Interviewer: The target is a GST N-terminal domain-containing protein from Gammaproteobacteria, and its site is a mostly helical surface with adjoining strands and loops.

Target sequence: MSAEFKPVAYLKNSCPFCFKFVMFMAEAGLMDSINIVRIDGDNEEEMNRYRTLLQEKTGATASFPTVEIEPGQFSSDSEGLIQHFAALKGIDPTTLPGLAYYKENLFPAYIARFKELKALKEKFGQ

Starting minibinder, 90 residues: NLEDSNVSEEEAEEVLKKLKEAYERYKELKEEYPIDPSLGSMFYYTSKYYREFKEAVKNGDFRGYRKYKAALRAAKDFIRDFLDQREFNQ

Predicted starting complex, target first:
Amino acid sequence: MSAEFKPVAYLKNSCPFCFKFVMFMAEAGLMDSINIVRIDGDNEEEMNRYRTLLQEKTGATASFPTVEIEPGQFSSDSEGLIQHFAALKGIDPTTLPGLAYYKENLFPAYIARFKELKALKEKFGQ
Amino acid sequence: NLEDSNVSEEEAEEVLKKLKEAYERYKELKEEYPIDPSLGSMFYYTSKYYREFKEAVKNGDFRGYRKYKAALRAAKDFIRDFLDQREFNQ
């Protein structure tokens, strides 16, 4: 239906889930099919503004990436977003070598480091 | 198409077991996050493929095995991504 609506992607920097989505979109040749709102994840005031905005729009705690796929319809699951856009173009995301390399070789290490840092903060901040 | 593999019954039952586990995990997540629209479509597809494969295995029909193995991989990736993303954004 809405060939006139261009999806809006809310992406924050330093986010491995946002990069996973962008890596897919770029490798699939779909970057021109979305509008990107770039959010500075290190700026607390900016982050809080977008958390509030997205909670108002979606009714859920903000998560990133979040994409307005159709007017008023949001998805904030990076794997589900990849599958959605892949289906629109008839692409099998498992055939994309750059995405595969990221998901196998950097993404897990980033998540592991985040979890280690979080555990240290809980130990020394509680 | 001849993309179906020569899969053993033991291999198929292992994949079915894991697909059932993923389906059960989706049920738990749906109870914890009932208003999250992303869970609805993934739950629907995982349950559909689990039920199809369960019937296929019951009938000894493994011709669609690659499809169900791919569905299992997708379900596992989604569940991990869903949980990790929410933890990362807390």

How certain are the results?

Designer: Structures and binding effects alike are computed rather than measured, and may be mistaken.

Interviewer: The first step pairs Ser41→Leu in binder helix 2 with Asp77→Tyr in helix 3. What happens?

Designer: The start has no reliable pose, so its contacts are unknown. The pair is predicted to boost binding and becomes the incumbent, the best design so far. Leu41 rests against target Ile69, Ser75, Gly80, Leu81 and His84. Tyr77 meets target Glu79, Lys103 and Phe107, hydrogen-bonding to the Lys103 backbone. Burying nonpolar surface probably helps, though this step isolates neither edit.

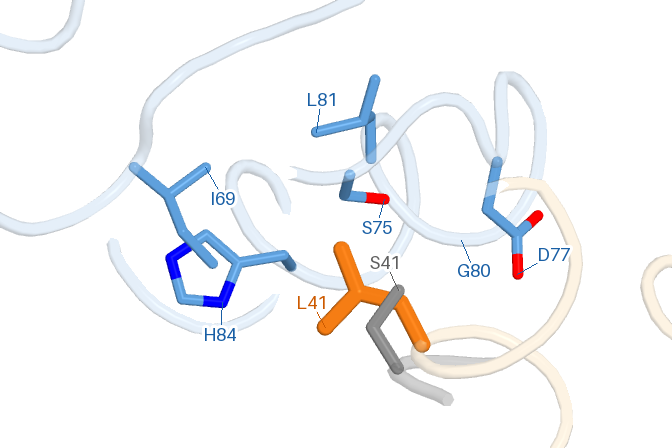
Ser41→Leu (old gray, new orange) near target Ile69 and Leu81 (blue), with the old binder overlaid on the new pose. In every panel, a dashed line is a polar contact in that particular model; only those that persist from model to model count as bonds in the text.

Interviewer: What about Gln85→Lys in helix 3?

Designer: Gln85 touches target Phe17 and hydrogen-bonds to Ser63, Ser78 and the backbones of Phe64 and Ser76. The variant is far inferior by the score. No dependable pose remains, perhaps because that network is disrupted.

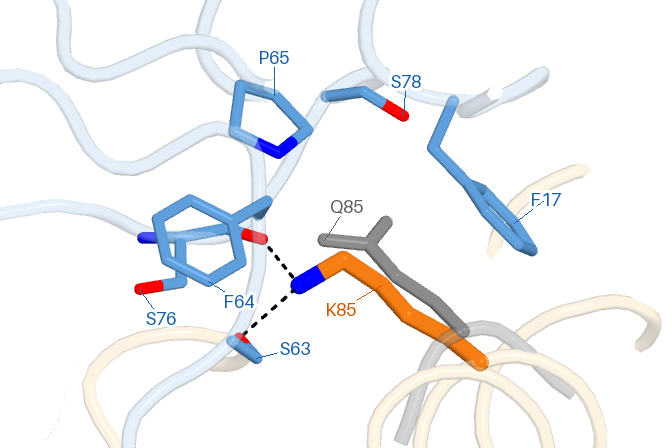
Gln85→Lys near target Phe17, Ser63 and Ser78.

Interviewer: And Leu41→Tyr with Phe88→Ser?

Designer: Leu41 occupies the target's Ile69 patch, while Phe88, in helix 3, contacts target Cys15, Pro16, Phe17, Tyr110 and Phe114. Together the edits are predicted to diminish binding. The pose becomes uncertain; crowding at 41 or lost nonpolar contact at 88 could be responsible.

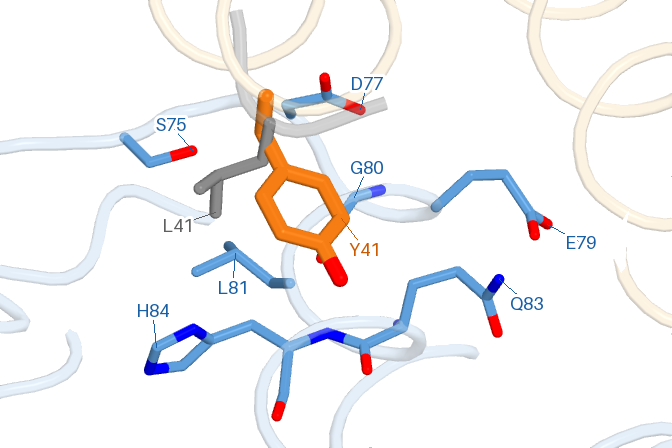
Leu41→Tyr, overlaid on the earlier pose, near target Gly80 and Leu81.

Interviewer: How does Glu87→Lys in helix 3 fare?

Designer: Glu87 lies against target Phe114 and forms a salt bridge with Lys118. Reversing its charge is predicted to diminish binding sharply. The binder cannot be placed reliably, plausibly because the lysines repel.

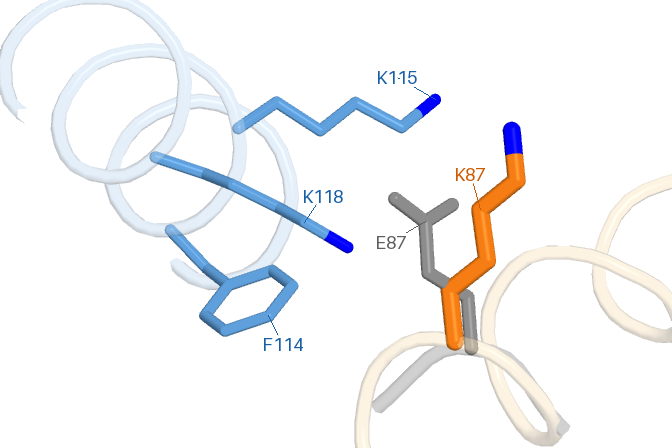
Glu87→Lys near target Phe114, Lys115 and Lys118.

Interviewer: What does Phe78→Gly do in that helix?

Designer: Phe78 leans on target Asp77 and Glu79. Glycine is superior by the score and is kept. It only grazes Glu79, so the ring may have been a poor neighbor for acidic groups that prefer water.

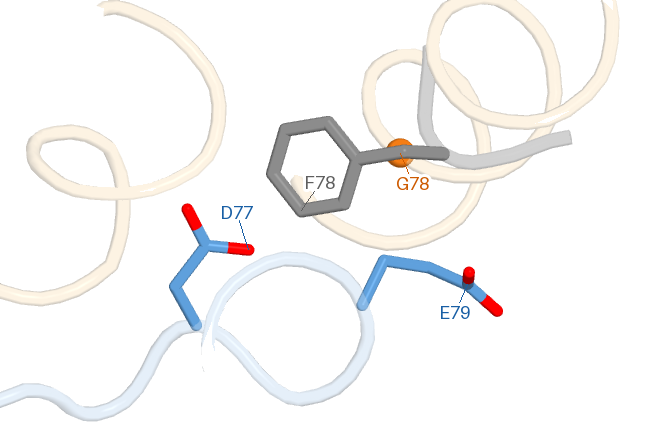
Phe78→Gly beside target Asp77 and Glu79.

Interviewer: And Tyr45→Phe in helix 2?

Designer: Tyr45 contacts target Gln83, His84 and Ala87. Removing its hydroxyl is predicted to boost binding, so Phe45 joins the incumbent. The ring still covers Gln83 and His84, and may be easier to bury. Nearby, binder Leu41 loses target His84 but gains a backbone hydrogen bond to target Asp77.

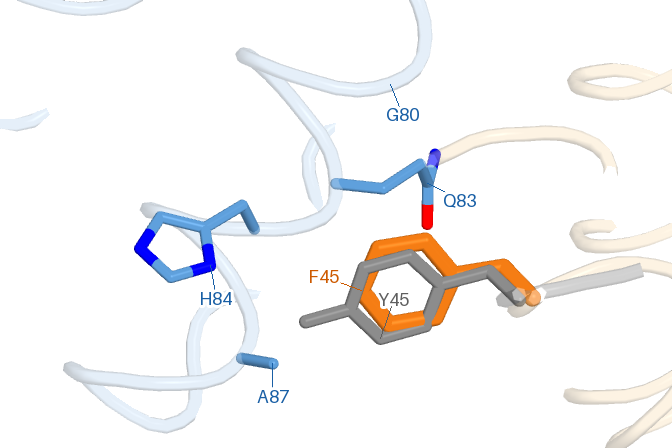
Tyr45→Phe near target Gln83, His84 and Ala87.

Interviewer: What of Asn89→Tyr, at the end of helix 3?

Designer: Asn89 hydrogen-bonds to target Lys12, Ser63 and the Phe64 backbone. By the score, tyrosine is far inferior. No convincing pose emerges, suggesting that the ring fits this polar spot poorly.

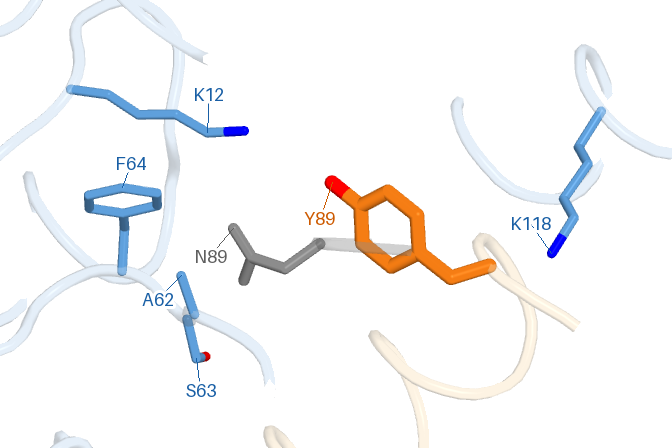
Asn89→Tyr, overlaid on the earlier pose, near target Lys12 and Ser63.

Interviewer: What does Gln85→Lys do on the present incumbent?

Designer: Gln85 has the same partners as before. This time the edit is predicted to boost binding and is kept. Lys85 retains target Phe17 and the Ser76 backbone bond, while binder Asp81 gains a hydrogen bond to target Ser78. Gly78 and Phe45 have arrived since the earlier attempt and may let the binder settle differently, but the contacts don't fully explain the reversal.

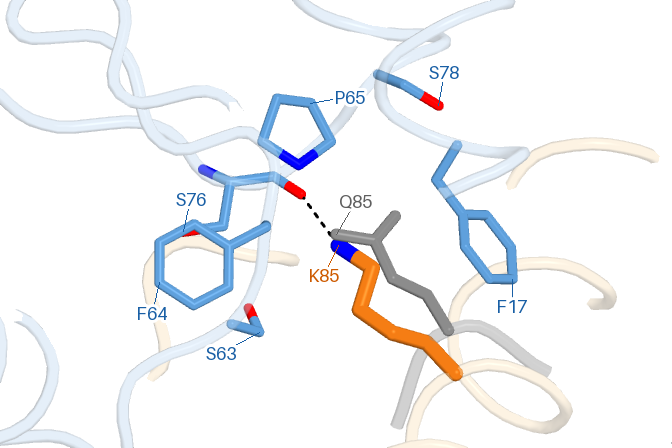
Gln85→Lys near target Phe17, Ser76 and Ser78.

Interviewer: And Phe45→Asp?

Designer: Phe45 covers target Gln83 and His84. Aspartate is inferior by the score. It just brushes Gln83, and is probably too short and polar to replace the ring.

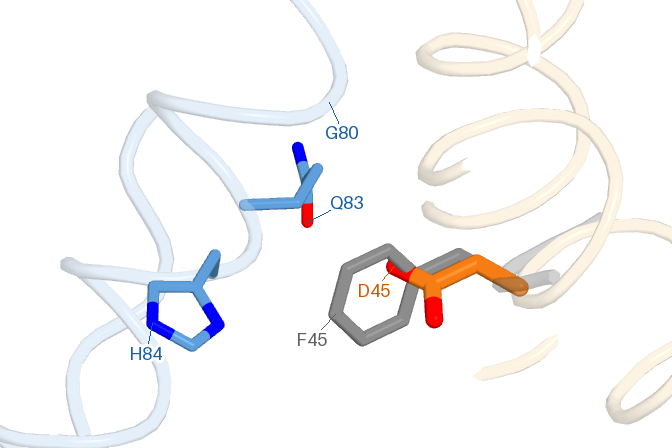
Phe45→Asp beside target Gln83 and His84.

Interviewer: What about Tyr77→Asp, restoring the starting residue?

Designer: Tyr77 now touches target Glu79 and Lys103. The reversion is superior by the score and becomes the incumbent. Binder Asp77 forms a salt bridge with Lys103, which apparently outweighs the like charge of nearby Glu79.

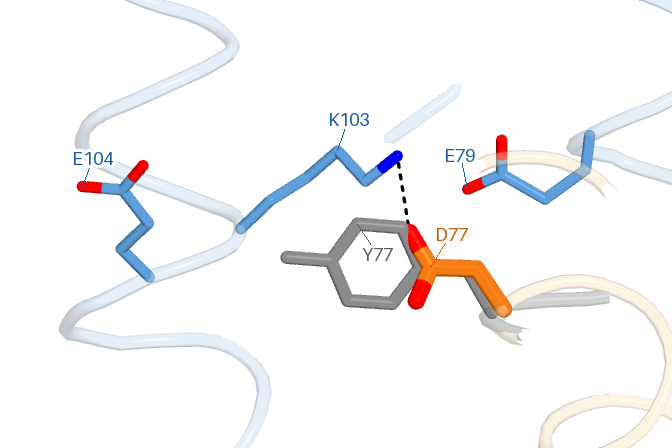
Tyr77→Asp near target Glu79 and Lys103.

Interviewer: How does Leu41→Phe compare?

Designer: Leu41 sits against target Ile69, Ser75, Gly80 and Leu81. Phenylalanine is predicted to diminish binding. It keeps those partners and adds His84, but binder Phe88 loses target Lys115. The extra bulk may shift the binder.

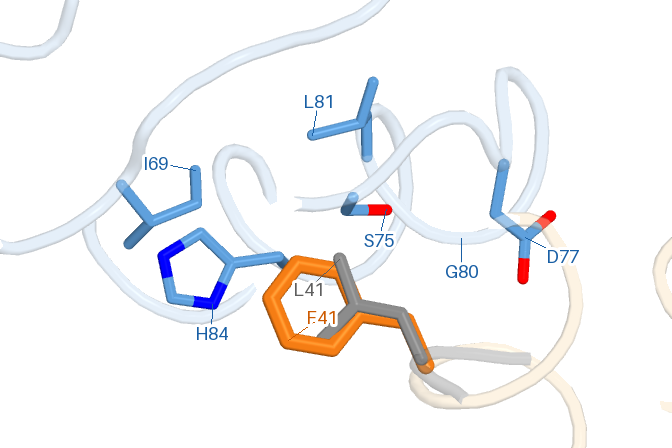
Leu41→Phe near target Ile69, Leu81 and His84.

Interviewer: And Phe88→Ile?

Designer: Phe88 now contacts target Phe17, Ile111, Phe114 and Lys115. The variant is about level by the score, so the incumbent stays. Ile88 keeps Ile111 and Phe114, and new contacts elsewhere, including binder Asp84 with target Ile111, may compensate.

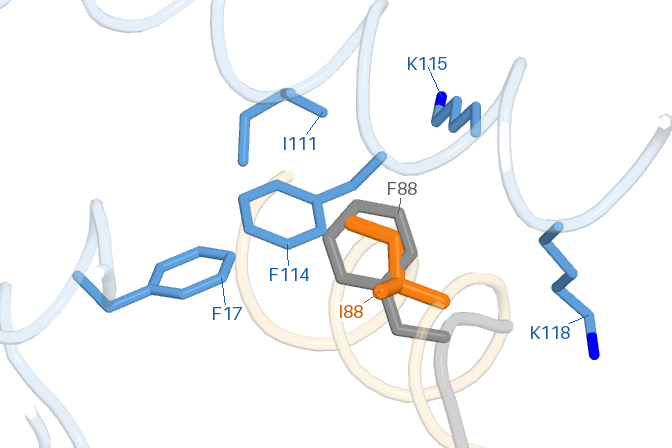
Phe88→Ile near target Phe17, Ile111 and Phe114.

Interviewer: What happens with Asp77→Gln and Asp81→Met together in helix 3?

Designer: Binder Asp77 pairs with target Lys103. Asp81 forms a salt bridge with target Lys20, hydrogen-bonds to Ser78 and touches Phe17. This step is predicted to diminish binding greatly. Gln77 hydrogen-bonds to Lys103, and Met81 meets target Glu79 and Phe107. Losing both salt bridges is the likely cost, though each edit's share is unknown.

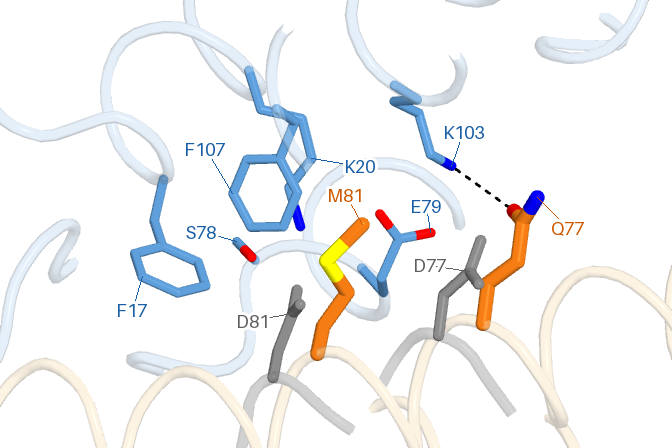
Asp77→Gln and Asp81→Met near target Lys20, Ser78 and Lys103.

Interviewer: And Lys85→Val?

Designer: Lys85 lies along target Phe17 and hydrogen-bonds to the Phe64 and Ser76 backbones. Valine comes out inferior by the score. It keeps Phe17, but its side chain cannot donate hydrogen bonds, which probably explains the drop.

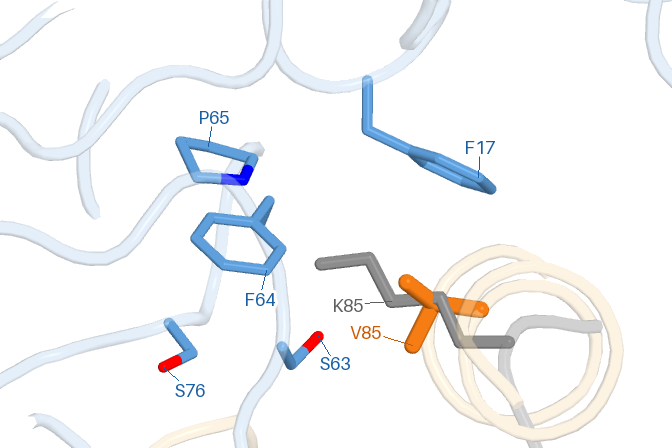
Lys85→Val near target Phe17, Phe64 and Ser76.

Interviewer: What about Leu41→Ser, restoring the starting residue?

Designer: Leu41 still covers target Ile69, Ser75, Gly80 and Leu81. This reversion is far inferior by the score. Serine hydrogen-bonds to Ser75 and touches Gly80 but loses Ile69 and Leu81. That points to nonpolar burial, and to leucine as the likely source of the first step's gain.

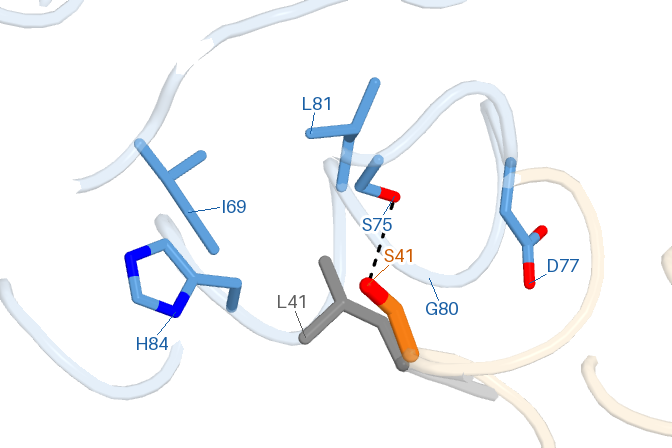
Leu41→Ser near target Ile69, Ser75 and Leu81.

Interviewer: How does Met42→Ile in helix 2 fare?

Designer: Met42 contacts target Glu79, Gly80 and Gln83, and its backbone hydrogen-bonds to target Asp77. The edit is predicted to diminish binding. Isoleucine keeps that bond but trades contact with Gln83 for Asp77, perhaps because it lacks methionine's reach.

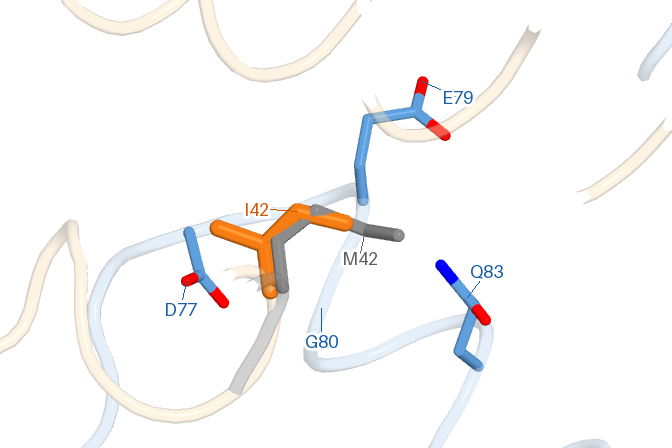
Met42→Ile near target Asp77, Glu79 and Gln83.

Interviewer: And Lys85→Ile?

Designer: Lys85 still engages target Phe17 and the Phe64 and Ser76 backbones. By the score, isoleucine is inferior. Only the Phe17 contact survives, again suggesting that the hydrogen bonds matter.

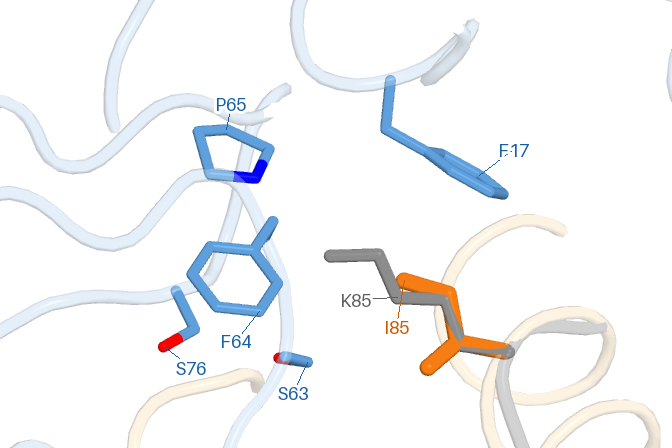
Lys85→Ile near target Phe17, Phe64 and Ser76.

Interviewer: Which design is best overall?

Designer: The incumbent carrying Ser41→Leu, Tyr45→Phe, Phe78→Gly and Gln85→Lys. It is far superior to the start by the score, and its interface is confidently predicted.

Its sequence: NLEDSNVSEEEAEEVLKKLKEAYERYKELKEEYPIDPSLGLMFYFTSKYYREFKEAVKNGDFRGYRKYKAALRAAKDGIRDFLDKREFNQ

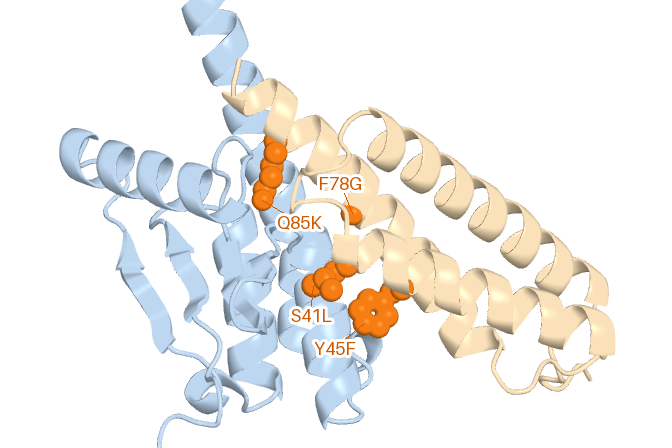
The final complex, target pale blue and binder pale orange, with side chains that differ from the start as orange spheres.

Interviewer: What does this target want from a binder?

Designer: On helix 2, the predictions favor fitted nonpolar side chains: Leu41 against target Ile69 and Leu81, flexible Met42 reaching target Gln83, and Phe45 over target Gln83 and His84. They disfavor serine or phenylalanine at 41, isoleucine at 42 and aspartate at 45.

On helix 3, they favor acids near lysines: binder Asp77, Asp81 and Glu87 by target Lys103, Lys20 and Lys118, respectively. Binder position 85 suits a long hydrogen-bond donor that reaches the target backbone, with lysine preferred only in the later background. Position 88 accepts phenylalanine or isoleucine against target Ile111 and Phe114, and 78 does better with glycine than with a ring. The predictions argue against valine or isoleucine at 85, lysine at 87, tyrosine at 89, and removing the charges at 77 and 81 together.